# Side-chain replacements in a nanobody directed at a HicB-like antitoxin

The target is a HicB-like antitoxin domain-containing protein of a toxin-antitoxin system from Lactobacillales.

Target sequence: MVIYYAVFNFAEDGINVVFPDLDNAATFGENMHEALYMAKDLLAGWLINAEDEKEAFPVPSDHLSIPVAPEDLLIPIEIDLAFYRKKFNSKPIKKTLTIPSYLNDLGNEAKINFSATLTEALKEKLEV

Starting nanobody (both chains are numbered sequentially): EVQLVESGGGLVQAGGSLRLSCVASGIILDNYYDAWYRQPPGNERDWVATIYDDRAGYADSVKGRFTVSRDNAKNTLYLQMNSLEPEDTATYYCWDFSNRIWGQGTLVTVSS

Structure prediction before any mutation:
Amino acid sequence: MVIYYAVFNFAEDGINVVFPDLDNAATFGENMHEALYMAKDLLAGWLINAEDEKEAFPVPSDHLSIPVAPEDLLIPIEIDLAFYRKKFNSKPIKKTLTIPSYLNDLGNEAKINFSATLTEALKEKLEV
Amino acid sequence: EVQLVESGGGLVQAGGSLRLSCVASGIILDNYYDAWYRQPPGNERDWVATIYDDRAGYADSVKGRFTVSRDNAKNTLYLQMNSLEPEDTATYYCWDFSNRIWGQGTLVTVSS
């Protein structure tokens, strides 16, 4: 588990997220749930790339050394790097499932990508 | 061999527009993070804009004036800069998160 602080800047159209210790790498979300998800994804990607390039991780700043505006939040972002390495390297697999026929018919008529829909639903349920 | 090359910088009057390009070679710009940063003379590098998938985020100082986009067919990241102000003067860098690589930078000077 690793922790880095991110600055959450609240704008009218969403939340900007900046990591001072990652060369001000930034991401965004429409709301707090998405901003936290994107923050973890960005932090994990940064650290995995550093590890793969055999570079030292940036030394995490403590909260007192990071300047924040009065309207901003300083939020500790904690990730399990081993989990994210598995997530990033995951290969697609086939899984045979049963669904009600009326949903199959409607989905085919609407040209739904069933695999993508299932993947998104699982990510939401599992909060990954 | 792997590089990002910015272009499109130059001198422009306040209120004008520029379009910056960042062409990748030796790598493919994918749907992961690609970003623009800028470094004003004598200052630290600041975040400007990030594109991830089909979504974009912007620093408050450029929101509504700048637009980031990506053209996968041309392997190119763009920054459209409108309503330029003197404080936008900086060297602009593109950043590819997947490969942790910076471009060489392109200078933008906005005169009043």
């Amino acid at each position: 588990m690793v922790i880095y602080y991110a600055v959450f800047n609240f704008a009218e159209d969403g939340i900007n997220v900046v990591f001072p210790d990652l060369d001000n790498a930034a991401t965004f979300g429409e709301n707090m749930h998405e901003a936290l998800y994107m923050a973890k994804d960005l932090l994990a990607g940064w650290l995995i790339n550093a590890e793969d390039e055999k570079e030292a991780f940036p030394v995490p700043s403590d909260h007192l050394s990071i300047p924040v505006a009065p309207e901003d939040l300083l939020i500790p972002i904690e990730i399990d790097l081993a989990f994210y390495r598995k997530k990033f390297n995951s290969k697609p697999i086939k899984k045979t499932l049963t669904i009600p026929s009326y949903l199959n018919d409607l989905g085919n008529e609407a040209k739904i990508n069933f695999s993508a829909t299932l993947t998104e639903a699982l990510k939401e349920k599992l909060e990954v | 061999e792997v590089q990002l090359v910015e272009s499109g910088g130059g001198l422009v009057q306040a209120g004008g527009s520029l379009r910056l390009s960042c062409v990748a070679s030796g790598i493919i710009l994918d749907n992961y993070y690609d970003a623009w940063y800028r470094q004003p003379p004598g200052n630290e590098r600041d975040w400007v804009a990030t594109i991830y998938d089909d979504r974009a985020g912007y620093a408050d100082s450029v929101k509504g004036r700048f637009t980031v986009s990506r053209d996968n067919a041309k392997n190119t990241l763009y920054l459209q800069m409108n309503s330029l102000e003197p404080e936008d003067t900086a060297t602009y860098y593109c950043w590819d998160f997947s490969n942790r690589i910076w471009g060489q930078g392109t200078l933008v000077t906005v005169s009043s």

All structures and binding effects described here are computed predictions, and none is an experimental measurement.

Design 1. If the starting binder is given N99R, in CDR3, it will likely bind the target better. The asparagine has no consistent contact with the target, whereas the longer arginine just reaches target E53, on a helix. A positive charge near this carboxylate may be favorable, although so faint a contact is thin evidence for a mechanism. N99R is carried forward, and this design becomes the reference, the best design so far, on which the next replacement is made and against which it is judged.

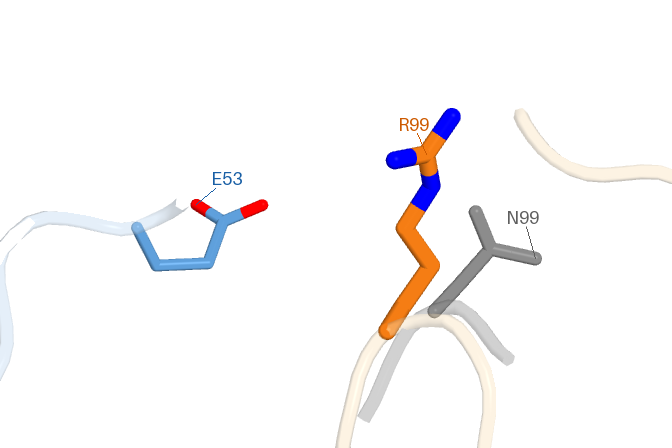
N99R beside target E53, with the old side chain in gray, the new one in orange and the target in blue. Only one of the repeated predictions is pictured each time, with dashes for its possible hydrogen bonds; the description keeps to bonds found in a majority of the models.

Design 2. T50L, applied to CDR2 of the reference, yields a binder predicted to be far looser. Binder T50 forms a hydrogen bond to the backbone of target A26 and rests against F28, both in a strand. With leucine, no reliable model of the complex emerges. The replacement removes the hydroxyl and adds bulk, and either change could disturb a close approach to the strand. The reference keeps T50.

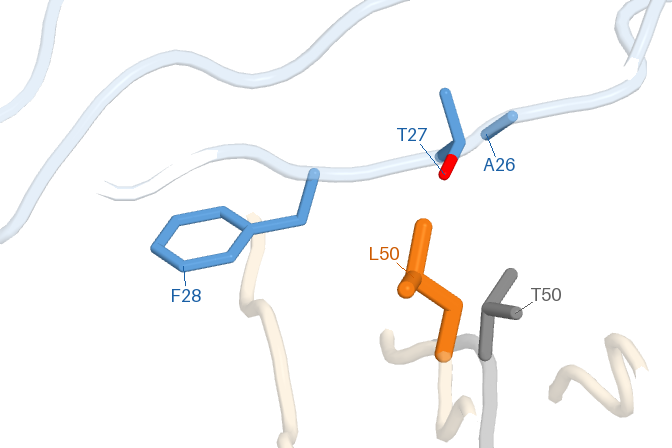
T50L with target A26, T27 and F28.

Design 3. The F97Y variant is one to drop, as it is predicted to bind much worse. Binder F97, in CDR3, lies against L42, G45 and W46 of a target helix, and its backbone forms a hydrogen bond to target N49. The tyrosine variant has no dependable bound arrangement. Tyrosine differs only by a hydroxyl at the tip of the ring, which suggests that this largely nonpolar site has no room, or no partner, for a polar extension.

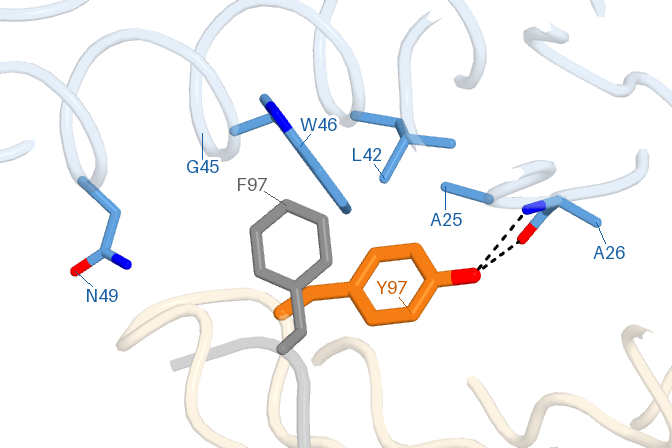
F97Y with target A25, A26, L42, G45, W46 and N49.

Design 4. For the A56F variant, the computed binding is far weaker than that of the reference. Binder A56, in CDR2, only grazes target F28. An aromatic ring might seem a natural partner for F28, but the variant cannot be placed on the target with confidence. A light contact need not mean that there is space to fill, and the ring may crowd either the target or its own loop. A56 stays.

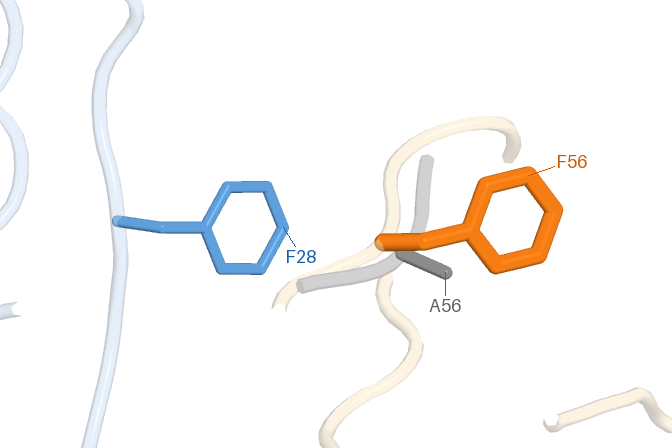
A56F near target F28, with the variant superposed on the earlier design's pose.

Design 5. Given F97M, the binder is expected to bind the target better. Methionine preserves the packing against target L42 and W46, while the contact with G45 and the backbone hydrogen bond to N49 disappear. Binder R100 now forms a hydrogen bond to target N49. Taken with F97Y, the result suggests that the site suits a nonpolar side chain, and that a flexible one settles into it more easily than a rigid ring. F97M joins N99R in the new reference.

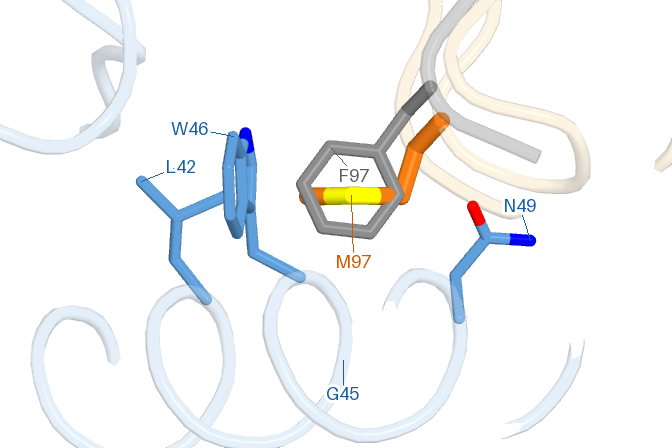
F97M with target L42, G45, W46 and N49.

Design 6. Y32W, in CDR1, yields a binder whose predicted binding is about equivalent to that of the reference. Binder Y32 lies on target G45, and tryptophan holds that contact while extending to target F88. Elsewhere, binder M97 gains packing against G45 and a backbone hydrogen bond to N49, but binder R100 loses its hydrogen bond to N49. These changes may offset one another. The position tolerates the larger ring without evident benefit, and Y32 is retained.

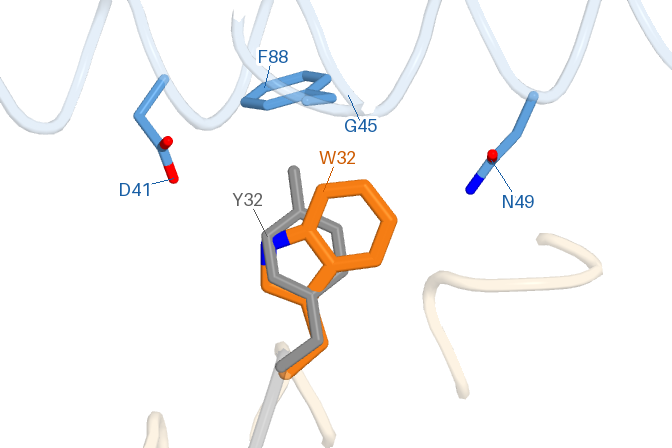
Y32W with target D41, G45, N49 and F88.

Design 7. The S98V variant is one to keep, with better predicted binding. Binder S98, in CDR3, meets target N49 through a backbone hydrogen bond; valine instead packs against G45 and N49. Glycine leaves an exposed patch on a helix, which a compact nonpolar side chain can plausibly cover. Other contacts shift too. Binder Y37 gains a hydrogen bond to the backbone of target A26, and binder W95 gains packing against D23 and A25. Binder Y33 loses its hydrogen bond and packing with target T27, and binder Y58 its backbone hydrogen bond to N16. The benefit may therefore lie partly in this resettling of the interface. S98V enters the reference.

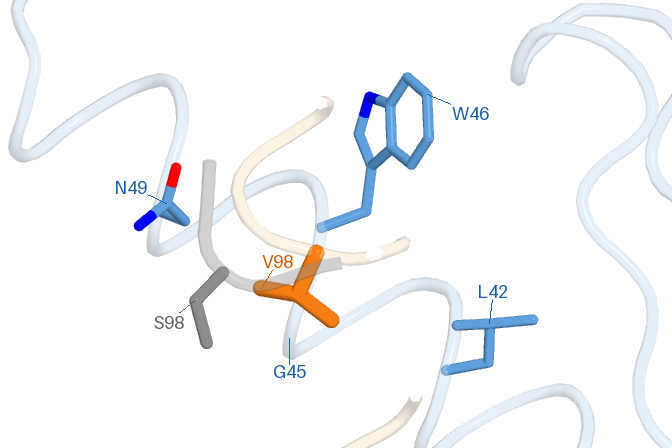
S98V with target L42, G45, W46 and N49, with the old binder superposed on the new pose.

Design 8. For the Y52F variant, the modelled binding is about on par with that of the reference. Both rings at this CDR2 position pack against target M38, on a helix, and no other contact changes. In this setting the ring appears to do the work, and the hydroxyl seems to add little. With nothing gained, the reference keeps Y52.

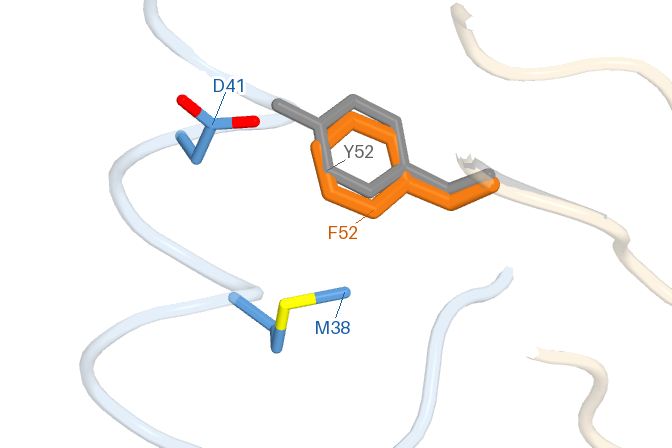
Y52F with target M38 and D41.

Design 9. If the binder is given G57V, it will likely bind the target far worse. Binder G57, in CDR2, makes only a glancing contact with target F28, and the valine variant gives no credible complex. Glycine fits where other residues cannot and permits unusual backbone angles, so a branched side chain could either obstruct the target strand or distort the binder. The contacts do not distinguish these possibilities. G57 remains.

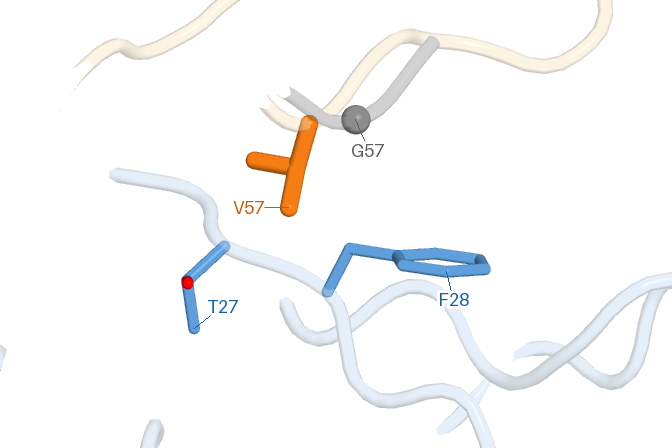
G57V with target T27 and F28.

Design 10. R100T, applied to CDR3, yields a much looser binder in the prediction. Binder R100 packs against target W46 and A50, forms a hydrogen bond to N49 and makes a salt bridge with E55, in a loop. Threonine loses these interactions and packs only against G45 and N49, while binder W95 loses contact with target D23. A short, neutral side chain probably cannot both cover the helix and reach the carboxylate beyond it. The reference keeps R100.

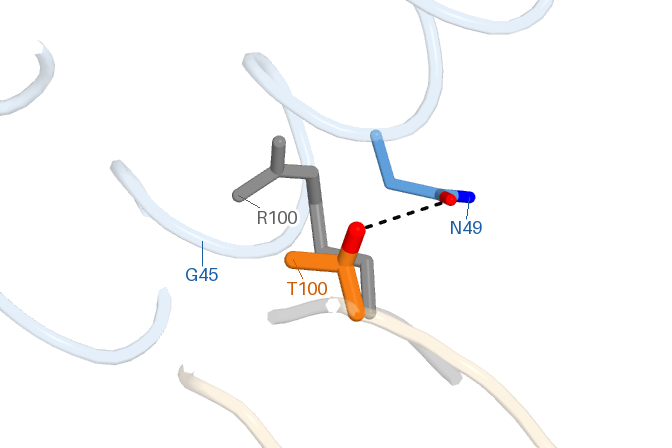
R100T with target G45 and N49, with the old binder superposed on the new pose.

Design 11. The T50K variant is set aside, since its predicted binding is far worse. The threonine's hydrogen bond to the backbone of target A26 and its packing against F28 give way to an uncertain model of the complex. Lysine can donate hydrogen bonds, but it is much longer and carries a charge that is costly to bury. That leucine and lysine both fare badly, despite their different polarity, points to limited space or a need for the hydroxyl.

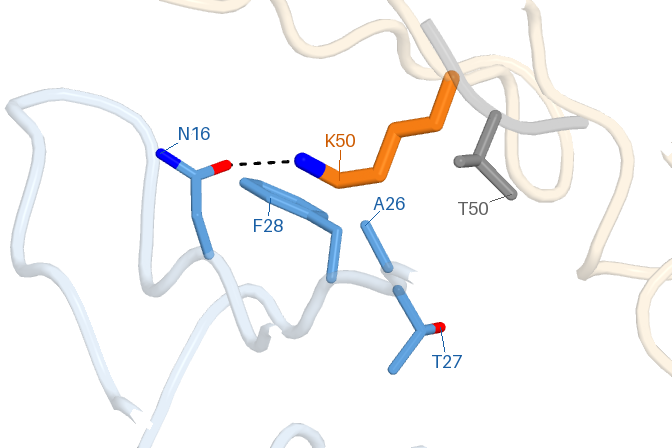
T50K with target N16, A26, T27 and F28.

Design 12. For the Y33R variant, the expected binding is far weaker than that of the reference. Binder Y33, in CDR1, lies against target M38, D41 and L42, with hydrogen bonds to D41 and the backbone of M38. Arginine could in principle pair with D41, yet no trustworthy bound arrangement is found. A long, charged side chain may be a poor substitute for a ring beside the nonpolar M38 and L42. The replacement is not adopted.

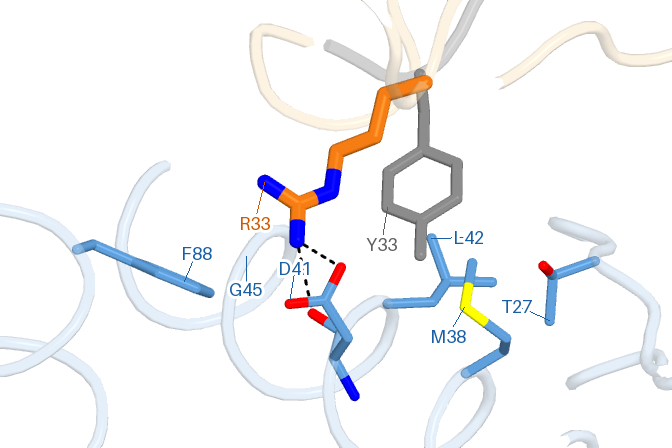
Y33R with target T27, M38, D41, L42, G45 and F88.

Design 13. Given R100L, the binder will probably bind the target much worse. Leucine might imitate the arginine's packing against target W46 and A50, but it can supply neither the hydrogen bond to N49 nor the salt bridge with E55, and the variant has no well-defined position on the target. Together with R100T, this suggests that the length and charged tip of arginine matter, and that nonpolar bulk is not enough. R100 is retained.

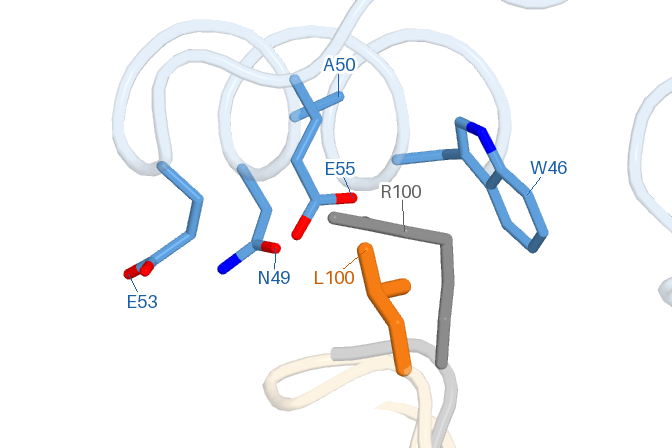
R100L near target W46, N49, A50, E53 and E55, with the variant superposed on the earlier design's pose.

Design 14. R99K yields a binder predicted to be looser than the reference. Binder R99 now just brushes target N49, and lysine has no lasting target contact. Because the charge is conserved, charge alone seems not to account for the preference for arginine. Its reach or its broad guanidinium group may help, but these sparse contacts leave the cause unresolved. R99 stays.

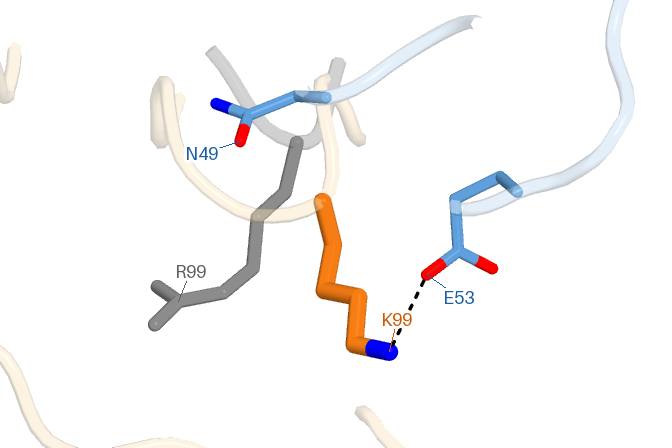
R99K with target N49 and E53.

Design 15. The Y33H variant is kept, as it is predicted to bind better. Histidine preserves the tyrosine's packing against target M38 and L42 and its hydrogen bond to D41. It gives up the packing against D41 and the hydrogen bond to the M38 backbone, and gains hydrogen bonds to T27 and the L42 backbone. Binder Y52 also gains packing against target F28 and D41, and binder R100 against N49, while binder V98 loses its N49 contact. A compact ring with polar nitrogens appears well suited to link the target's strand and helix, offering a flat packing surface without the length of arginine. Y33H enters the reference.

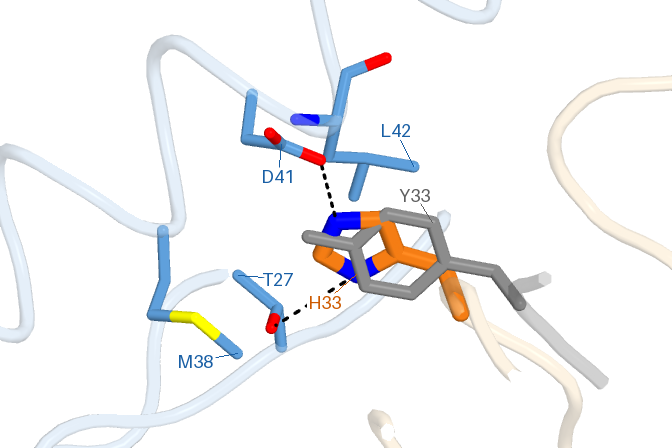
Y33H with target T27, M38, D41 and L42.

Design 16. For the T50S variant, the computed binding is about level with that of the reference. Serine preserves the hydrogen bond to the backbone of target A26 and the packing against F28, but loses the packing against T27. Binder Y32 gains packing and hydrogen bonds with target D41, while binder H33 loses its hydrogen bond to T27 and binder Y52 its contact with F28. Set beside T50L and T50K, the result suggests that a small side chain with a hydroxyl is what matters, and that the methyl group is dispensable. The reference keeps T50.

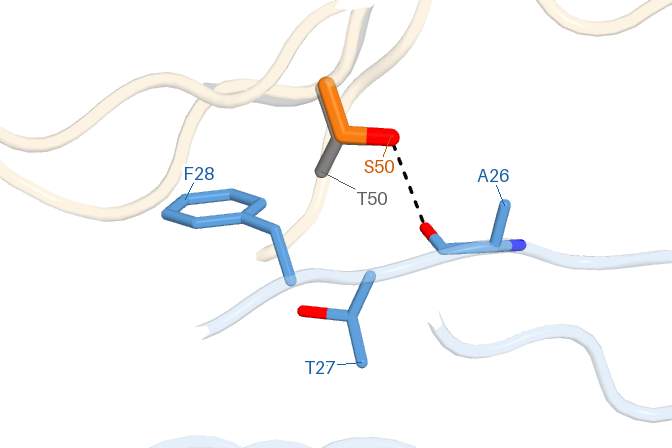
T50S with target A26, T27 and F28.

The best design overall is design 15, which carries Y33H+F97M+S98V+N99R. It is predicted to bind far better than the starting nanobody, and its interface is modelled with confidence.

Final sequence: EVQLVESGGGLVQAGGSLRLSCVASGIILDNYHDAWYRQPPGNERDWVATIYDDRAGYADSVKGRFTVSRDNAKNTLYLQMNSLEPEDTATYYCWDMVRRIWGQGTLVTVSS

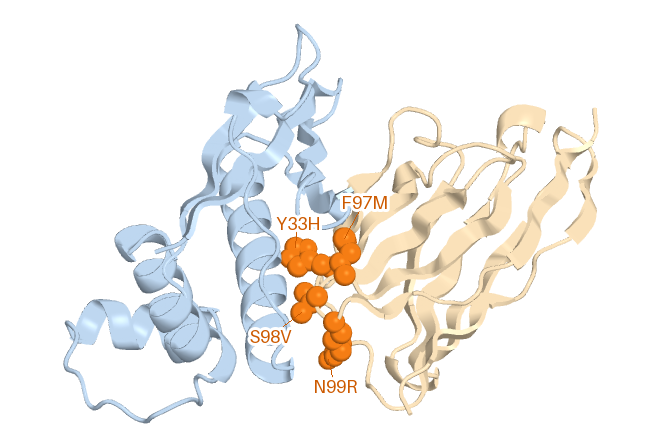
The final complex, with the target in pale blue, the binder in pale orange and the side chains that differ from the start as orange spheres.

On the target's helical surface, the predictions favor nonpolar packing combined with well-placed polar groups. Binder position 33 does best with histidine, which lies against target M38 and L42 and forms hydrogen bonds to T27 and D41. Position 97 favors a flexible nonpolar side chain, methionine, between target L42 and the strand residues A25 and A26, and position 98 a compact valine over G45. Position 100 calls for arginine, which covers target W46, N49 and A50 and reaches E55. Arginine is also preferred at 99, for less clear reasons, while either aromatic residue tried serves at 32 and at 52.

Along the target strand, the predictions favor threonine or serine at binder position 50, with a hydrogen bond to the A26 backbone, and the small native residues at 56 and 57. The final model also includes contacts from positions that were never varied: binder Y37 with the backbone of target N24 and A26, binder W47 with N16 and A26, binder W95 with D23, A25 and W46, and salt bridges from binder R55 and K63 to target E34 and D13, respectively. The predictions weigh against added bulk at binder positions 50, 56 and 57, tyrosine at 97, arginine at 33, lysine at 99, and shorter, uncharged side chains at 100.